User: The target is a PLAT domain-containing protein from Rhabditida: MVGSPSTWDVIIKTCDVPGAGTDASVYLKIYYSYANSDEVFLLDHPARNDFERDSRDHFKIVVNSSDIISLGLFWWPSLSLNQNWCVDWLTLMNSSEESCIIGRFNKWILHYRDPPTYPRNFTKTRYAQCVQP
The starting minibinder is: MKRVIILIGNRKFIASFWEADGYLMITLVKEVKLKDGTYREVSRANLPIPLLKDREKLKEKVEYHLDPVGLVHWEEADEVAEKLIDEVLKAIFN
Where do they meet?

Advisor: The binder's strand 4 pairs with a target strand through backbone hydrogen bonds to the target's Val40 and Leu42. Alongside, the binder's helix 1 lies on the target's aromatic Tyr27 and Trp76. Every structure and binding outcome here comes from prediction rather than measurement.

User: Would the P68F candidate hurt the binder's grip on the target?

Advisor: Yes, predicted binding is much weaker. The binder's Pro68, in helix 1, rests against the target's Tyr27 and Trp76. Phenylalanine can suit such aromatic neighbours, but this candidate has no reliable bound arrangement, so contacts cannot explain the loss.

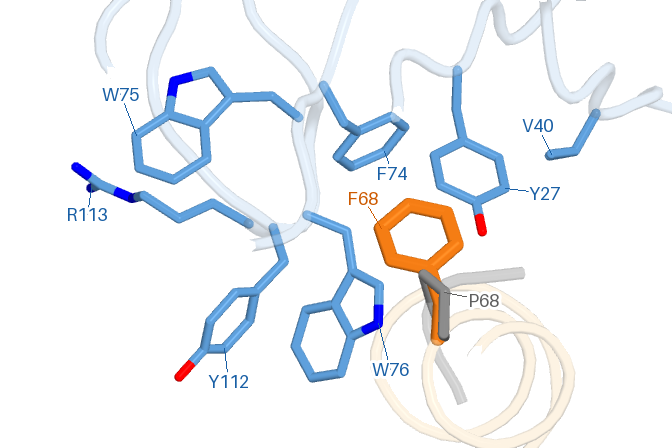
P68F, with the old side chain gray, the new one orange and target residues, including Tyr27, Phe74 and Trp76, blue. Only one of the repeated predictions is pictured each time, with dashes for its possible hydrogen bonds; the discussion ignores those that don't recur across predictions.

User: Could R44H cost the binder some of its grip?

Advisor: Yes, the modelled grip loosens sharply. The binder's Arg44, in strand 4, pairs with the target's Val40 backbone, lies against its Glu39 and hydrogen-bonds to its Asn64. With histidine, no convincing complex forms, perhaps because it lacks arginine's reach and dependable positive charge.

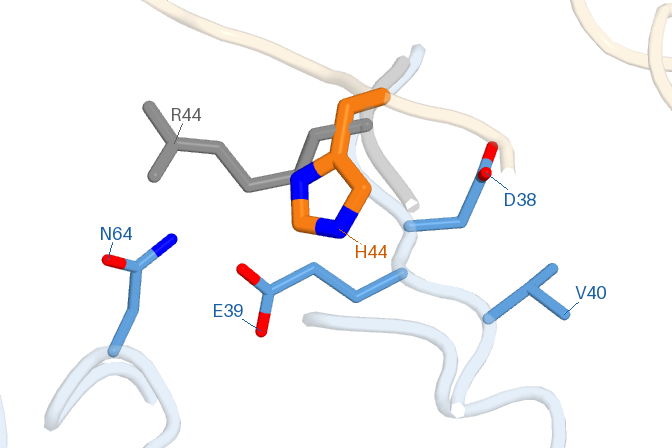
R44H beside the target's Asp38, Glu39, Val40 and Asn64.

User: What would you expect from Y64R?

Advisor: Expect weaker binding. The binder's Tyr64, in helix 1, leans on the target's Trp76 and hydrogen-bonds to its Pro77 backbone. Arginine meets the target's Ser78 instead, and the binder's Arg44 and Leu47 lose contacts too. Giving up a ring beside tryptophan may be the cost.

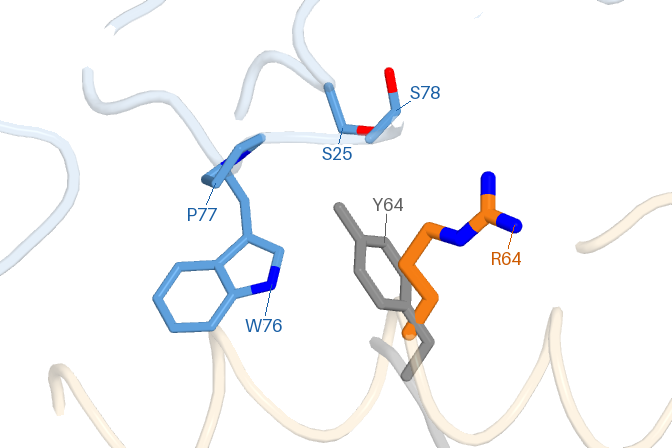
Y64R near the target's Ser25, Trp76, Pro77 and Ser78.

User: Verdict on R44V + P68K?

Advisor: Strongly detrimental in the prediction, with no trustworthy docking. Valine removes the binder's positive charge beside the target's Glu39, while lysine brings one to its Tyr27 and Trp76. Either mutation could be responsible.

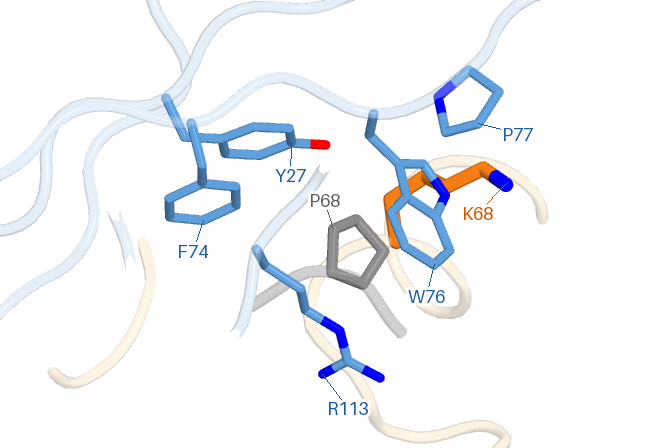
P68K, overlaid on the parent's pose, near the target's Tyr27, Trp76 and Arg113.

User: Would L47V hurt the grip?

Advisor: Yes, it is predicted to weaken binding greatly. The binder's Leu47, in strand 4, touches the target's Leu42. Shorter, beta-branched valine might fit there less well, though the candidate's placement is too uncertain to tell.

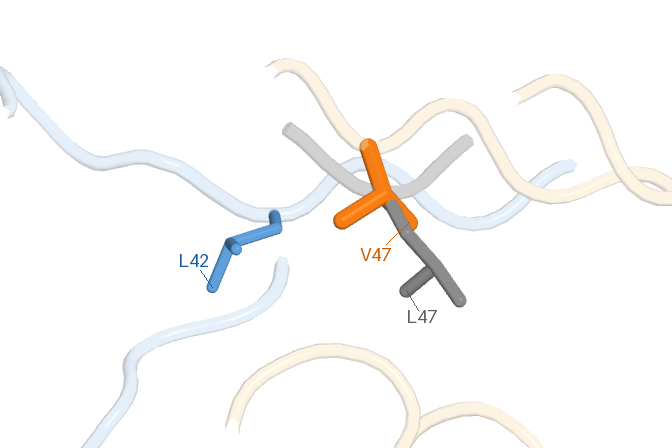
L47V beside the target's Leu42.

User: Could Y23R + E75G cost some grip?

Advisor: No, the predicted grip tightens, and this becomes the parent sequence for the next mutation. The binder's Arg23, in strand 3, meets the target's Pro46 as tyrosine does, while loop position 75 has no lasting contact either way. The binder's Val42 gains a backbone hydrogen bond with the target's Asp38, and its Tyr64 settles against the target's Pro77, although its Leu47 slips off the target's Leu42. Longer strand pairing may help, but neither mutation can take sole credit.

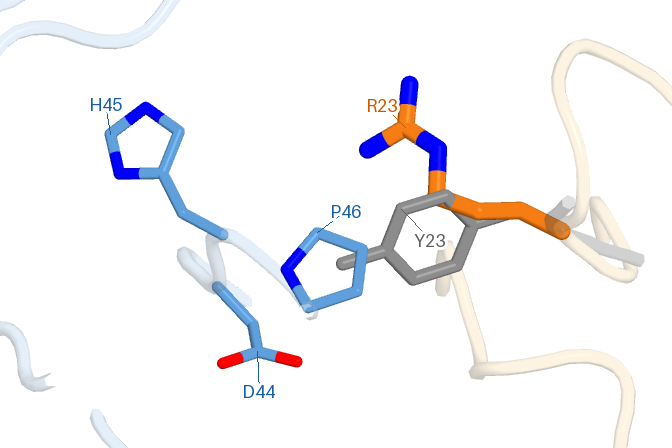
Y23R near the target's Asp44, His45 and Pro46.

User: What would you expect if D67H were applied?

Advisor: Expect stronger binding, probably, and the mutation is carried forward. Both residues at this helix 1 position contact the target's Trp76, but a histidine ring plausibly suits tryptophan better than a negative carboxylate. The binder's Trp74 now reaches that tryptophan too, and its Leu47 regains the target's Leu42.

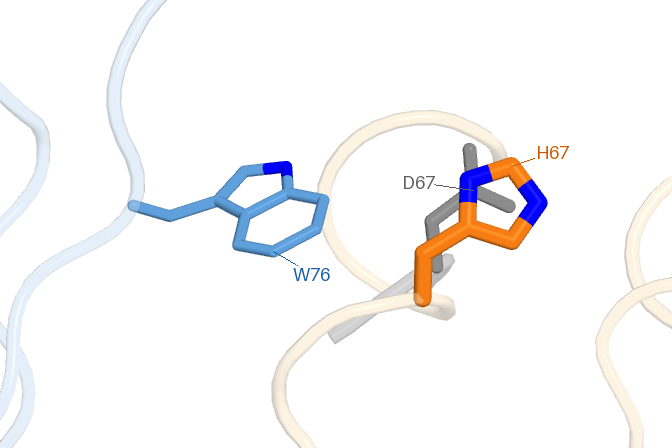
D67H beside the target's Trp76.

User: Verdict on P68F + E79K?

Advisor: Beneficial, as modelled, so both join the parent sequence. The binder's Phe68 keeps proline's contacts with the target's Tyr27 and Trp76 and adds its Phe74. Binder position 79, in helix 2, has no stable contact before or after. The binder's Pro50, Tyr64 and Val72 gain contacts, while its Arg23, Leu47 and Val69 lose some. P68F fares badly in the starting sequence, so its effect seems to depend on the accompanying mutations.

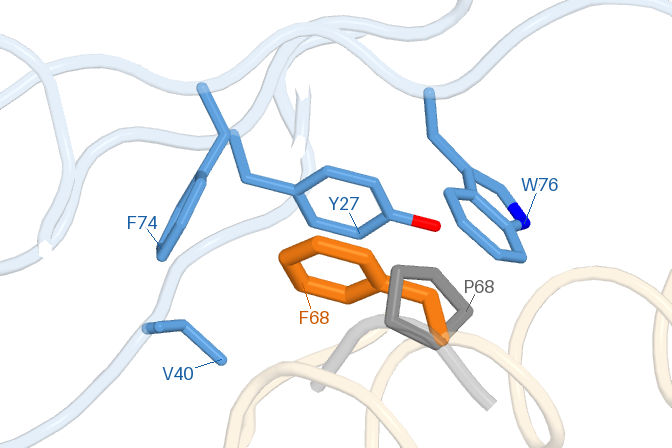
P68F among the target's Tyr27, Val40, Phe74 and Trp76.

User: Would A45N + F68G hurt the binder's hold?

Advisor: Yes, computed binding drops steeply. Binder position 45, in strand 4, only grazes the target's Val40 with either residue. Gly68 merely brushes the target's Tyr27, Phe74 and Trp76, which phenylalanine covers. Emptying that aromatic patch is the likely cause, though A45N may contribute.

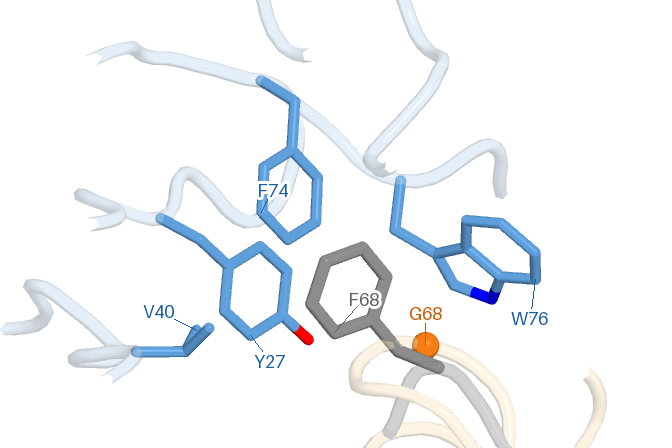
F68G facing the target's Tyr27, Val40, Phe74 and Trp76.

User: Could N46V cost the binder some grip?

Advisor: Yes, a great deal, and the prediction finds no dependable complex. The binder's Asn46, in strand 4, makes backbone hydrogen bonds with the target's Val40 and Leu42, bonds to its Glu39 and rests on its Phe41. Valine generally suits strands, so the loss suggests that asparagine's shape or polarity matters.

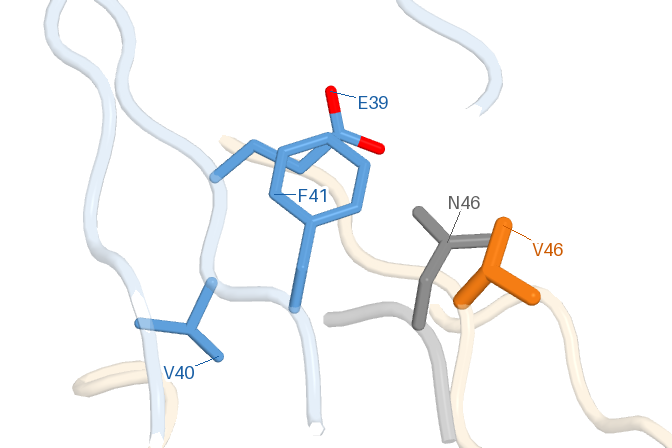
N46V, overlaid on the parent's pose, beside the target's Glu39, Val40 and Phe41.

User: What should I expect from D36S + F68P?

Advisor: Expect weaker binding, likely. The binder's loop position 36 makes no persistent contact either way. Restored Pro68 touches the target's Tyr27 and Trp76 but misses its Phe74, and the binder's Pro50 and Tyr64 lose contacts while its Arg23 and Val69 gain some. This supports phenylalanine in the present background, without isolating it.

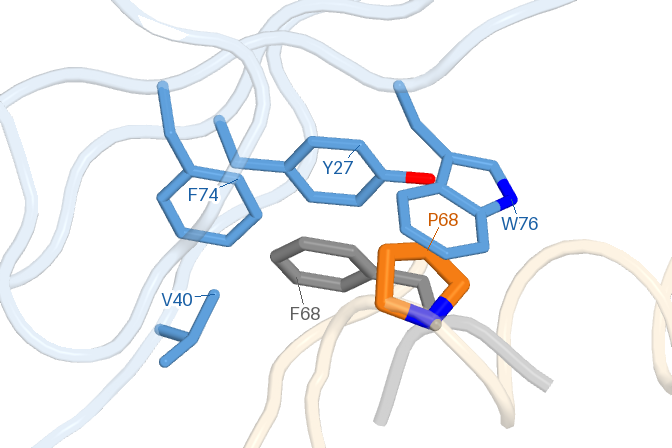
F68P near the target's Tyr27, Val40, Phe74 and Trp76.

User: Verdict on S43N + Y64L?

Advisor: Predicted to be very detrimental, with no clear binding position. The binder's Ser43, in strand 4, hydrogen-bonds to the target's Asp38, and its Tyr64 lies along the target's Trp76, Pro77 and Ser78, bonding to their backbone. Leucine has neither ring nor polar group, and asparagine may be too bulky, but their effects cannot be separated.

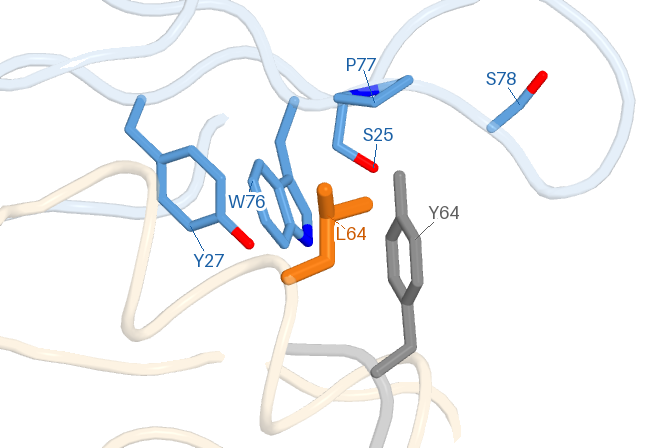
Y64L, overlaid on the parent's pose, near the target's Trp76, Pro77 and Ser78.

User: Would L47V + F68M hurt the grip?

Advisor: Yes, modelled binding is far weaker. The binder's Met68 stays against the target's Trp76 but loses its Tyr27 and Phe74, suggesting that a flexible chain replaces a broad ring poorly. Binder position 47 only skims the target either way, yet L47V alone harms the starting sequence, so it may share the blame.

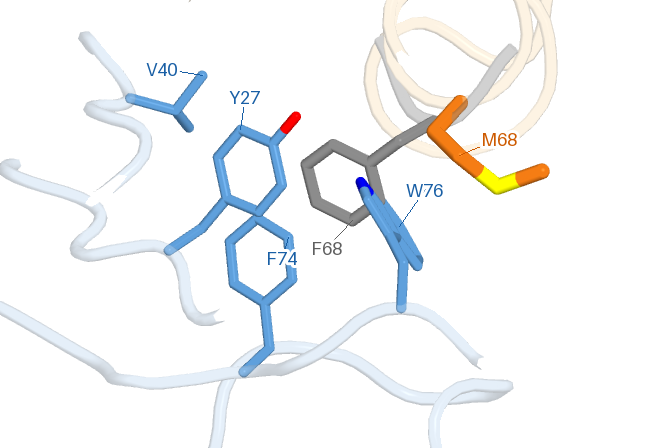
F68M among the target's Tyr27, Val40, Phe74 and Trp76.

User: Could Y64H cost some of the grip?

Advisor: No, the computed grip tightens, making this the parent sequence. The binder's His64 keeps contact with the target's Trp76 and Ser78, and its own backbone still bonds to that tryptophan. It gives up tyrosine's bonds to the target's Pro77 and Ser78 but gains one to its Ser25. Elsewhere, the binder's Asn46 loses its bond to the target's Glu39. The smaller polar ring plausibly preserves aromatic contact while finding a better-placed partner.

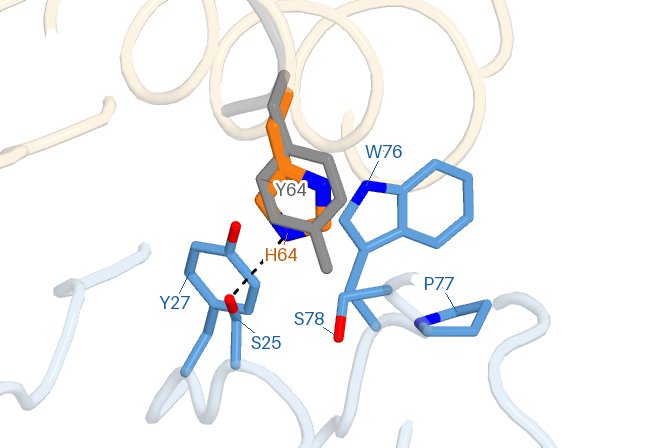
Y64H beside the target's Ser25, Trp76, Pro77 and Ser78.

User: What would you expect with V42I?

Advisor: Expect roughly unchanged binding, so the parent sequence keeps valine. Both residues at this strand 4 position sit at the fringe of the target's Ser37 and Asp38, where an extra carbon apparently has little to do.

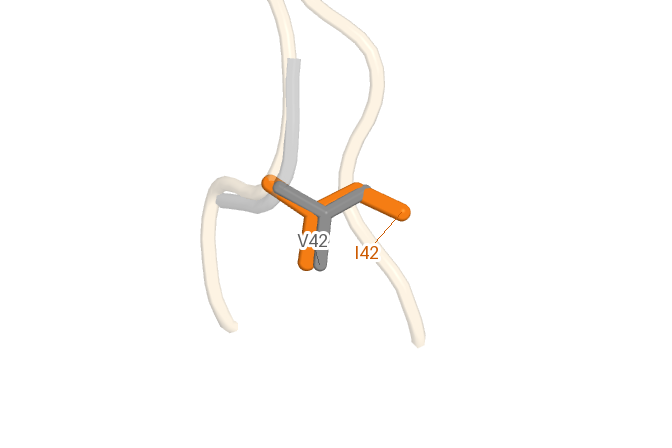
V42I, with no target residue close enough to be drawn.

User: Verdict on R23F?

Advisor: Neutral in the prediction, and arginine stays. Both side chains rest on the target's Pro46, so a positive charge seems unnecessary at binder position 23.

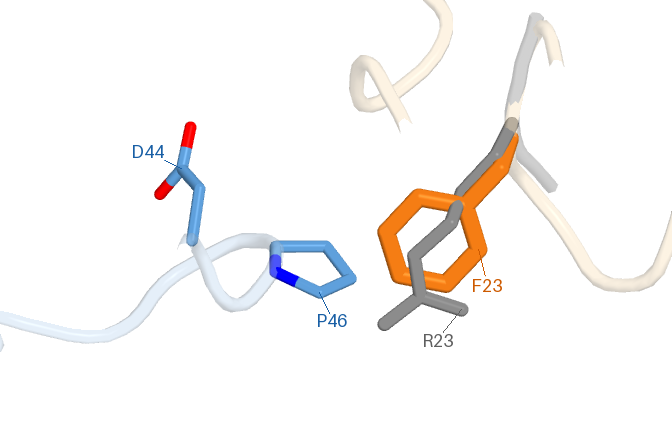
R23F near the target's Asp44 and Pro46.

User: Would N46M + L47F hurt the binder's grip?

Advisor: Yes, predicted binding is much weaker, and no credible complex emerges. The binder's Asn46 sits within the strand pairing, against the target's Phe41, while its Leu47 lightly touches the target's Tyr27 and Leu42. Larger side chains might crowd this junction, but either mutation could account for the loss.

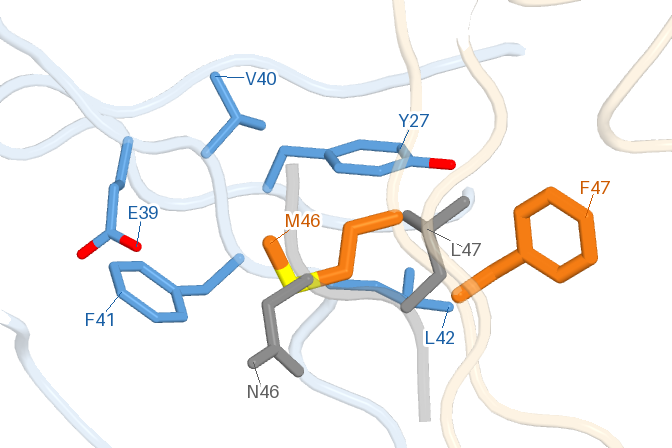
N46M + L47F near the target's Tyr27, Glu39, Val40, Phe41 and Leu42.

User: Which candidate is best overall?

Advisor: The one carrying Y23R + Y64H + D67H + P68F + E75G + E79K. It is predicted to bind far better than the start, with a confidently modelled interface.
Its sequence is: MKRVIILIGNRKFIASFWEADGRLMITLVKEVKLKDGTYREVSRANLPIPLLKDREKLKEKVEHHLHFVGLVHWGEADKVAEKLIDEVLKAIFN

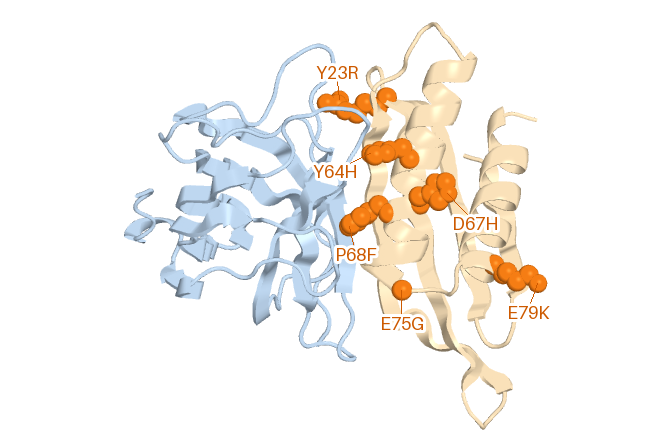
The whole final complex, with the target pale blue, the binder pale orange and side chains that differ from the start as orange spheres.

User: What does this target want from a binder?

Advisor: The predictions favor a paired strand beside a helix that covers the target's aromatic patch. On the strand, the binder's Arg44 and Asn46 bond to the backbone of the target's Asp38, Val40 and Leu42, with the binder's Ser43 adding a hydrogen bond. These polar side chains and the binder's Leu47 are best kept, since every candidate that replaces one fares much worse.

On the helix, they favor a broad aromatic ring at binder position 68, against the target's Tyr27, Val40, Phe74 and Trp76, though only alongside other mutations. Binder position 64 does best with a ring that can hydrogen-bond, histidine ahead of tyrosine, and position 67 prefers histidine to aspartate. Binder positions 23 and 42 tolerate the swaps tried. The predictions argue against arginine at 64 and, less certainly because they come in paired mutations, against leucine there or glycine, lysine and methionine at 68.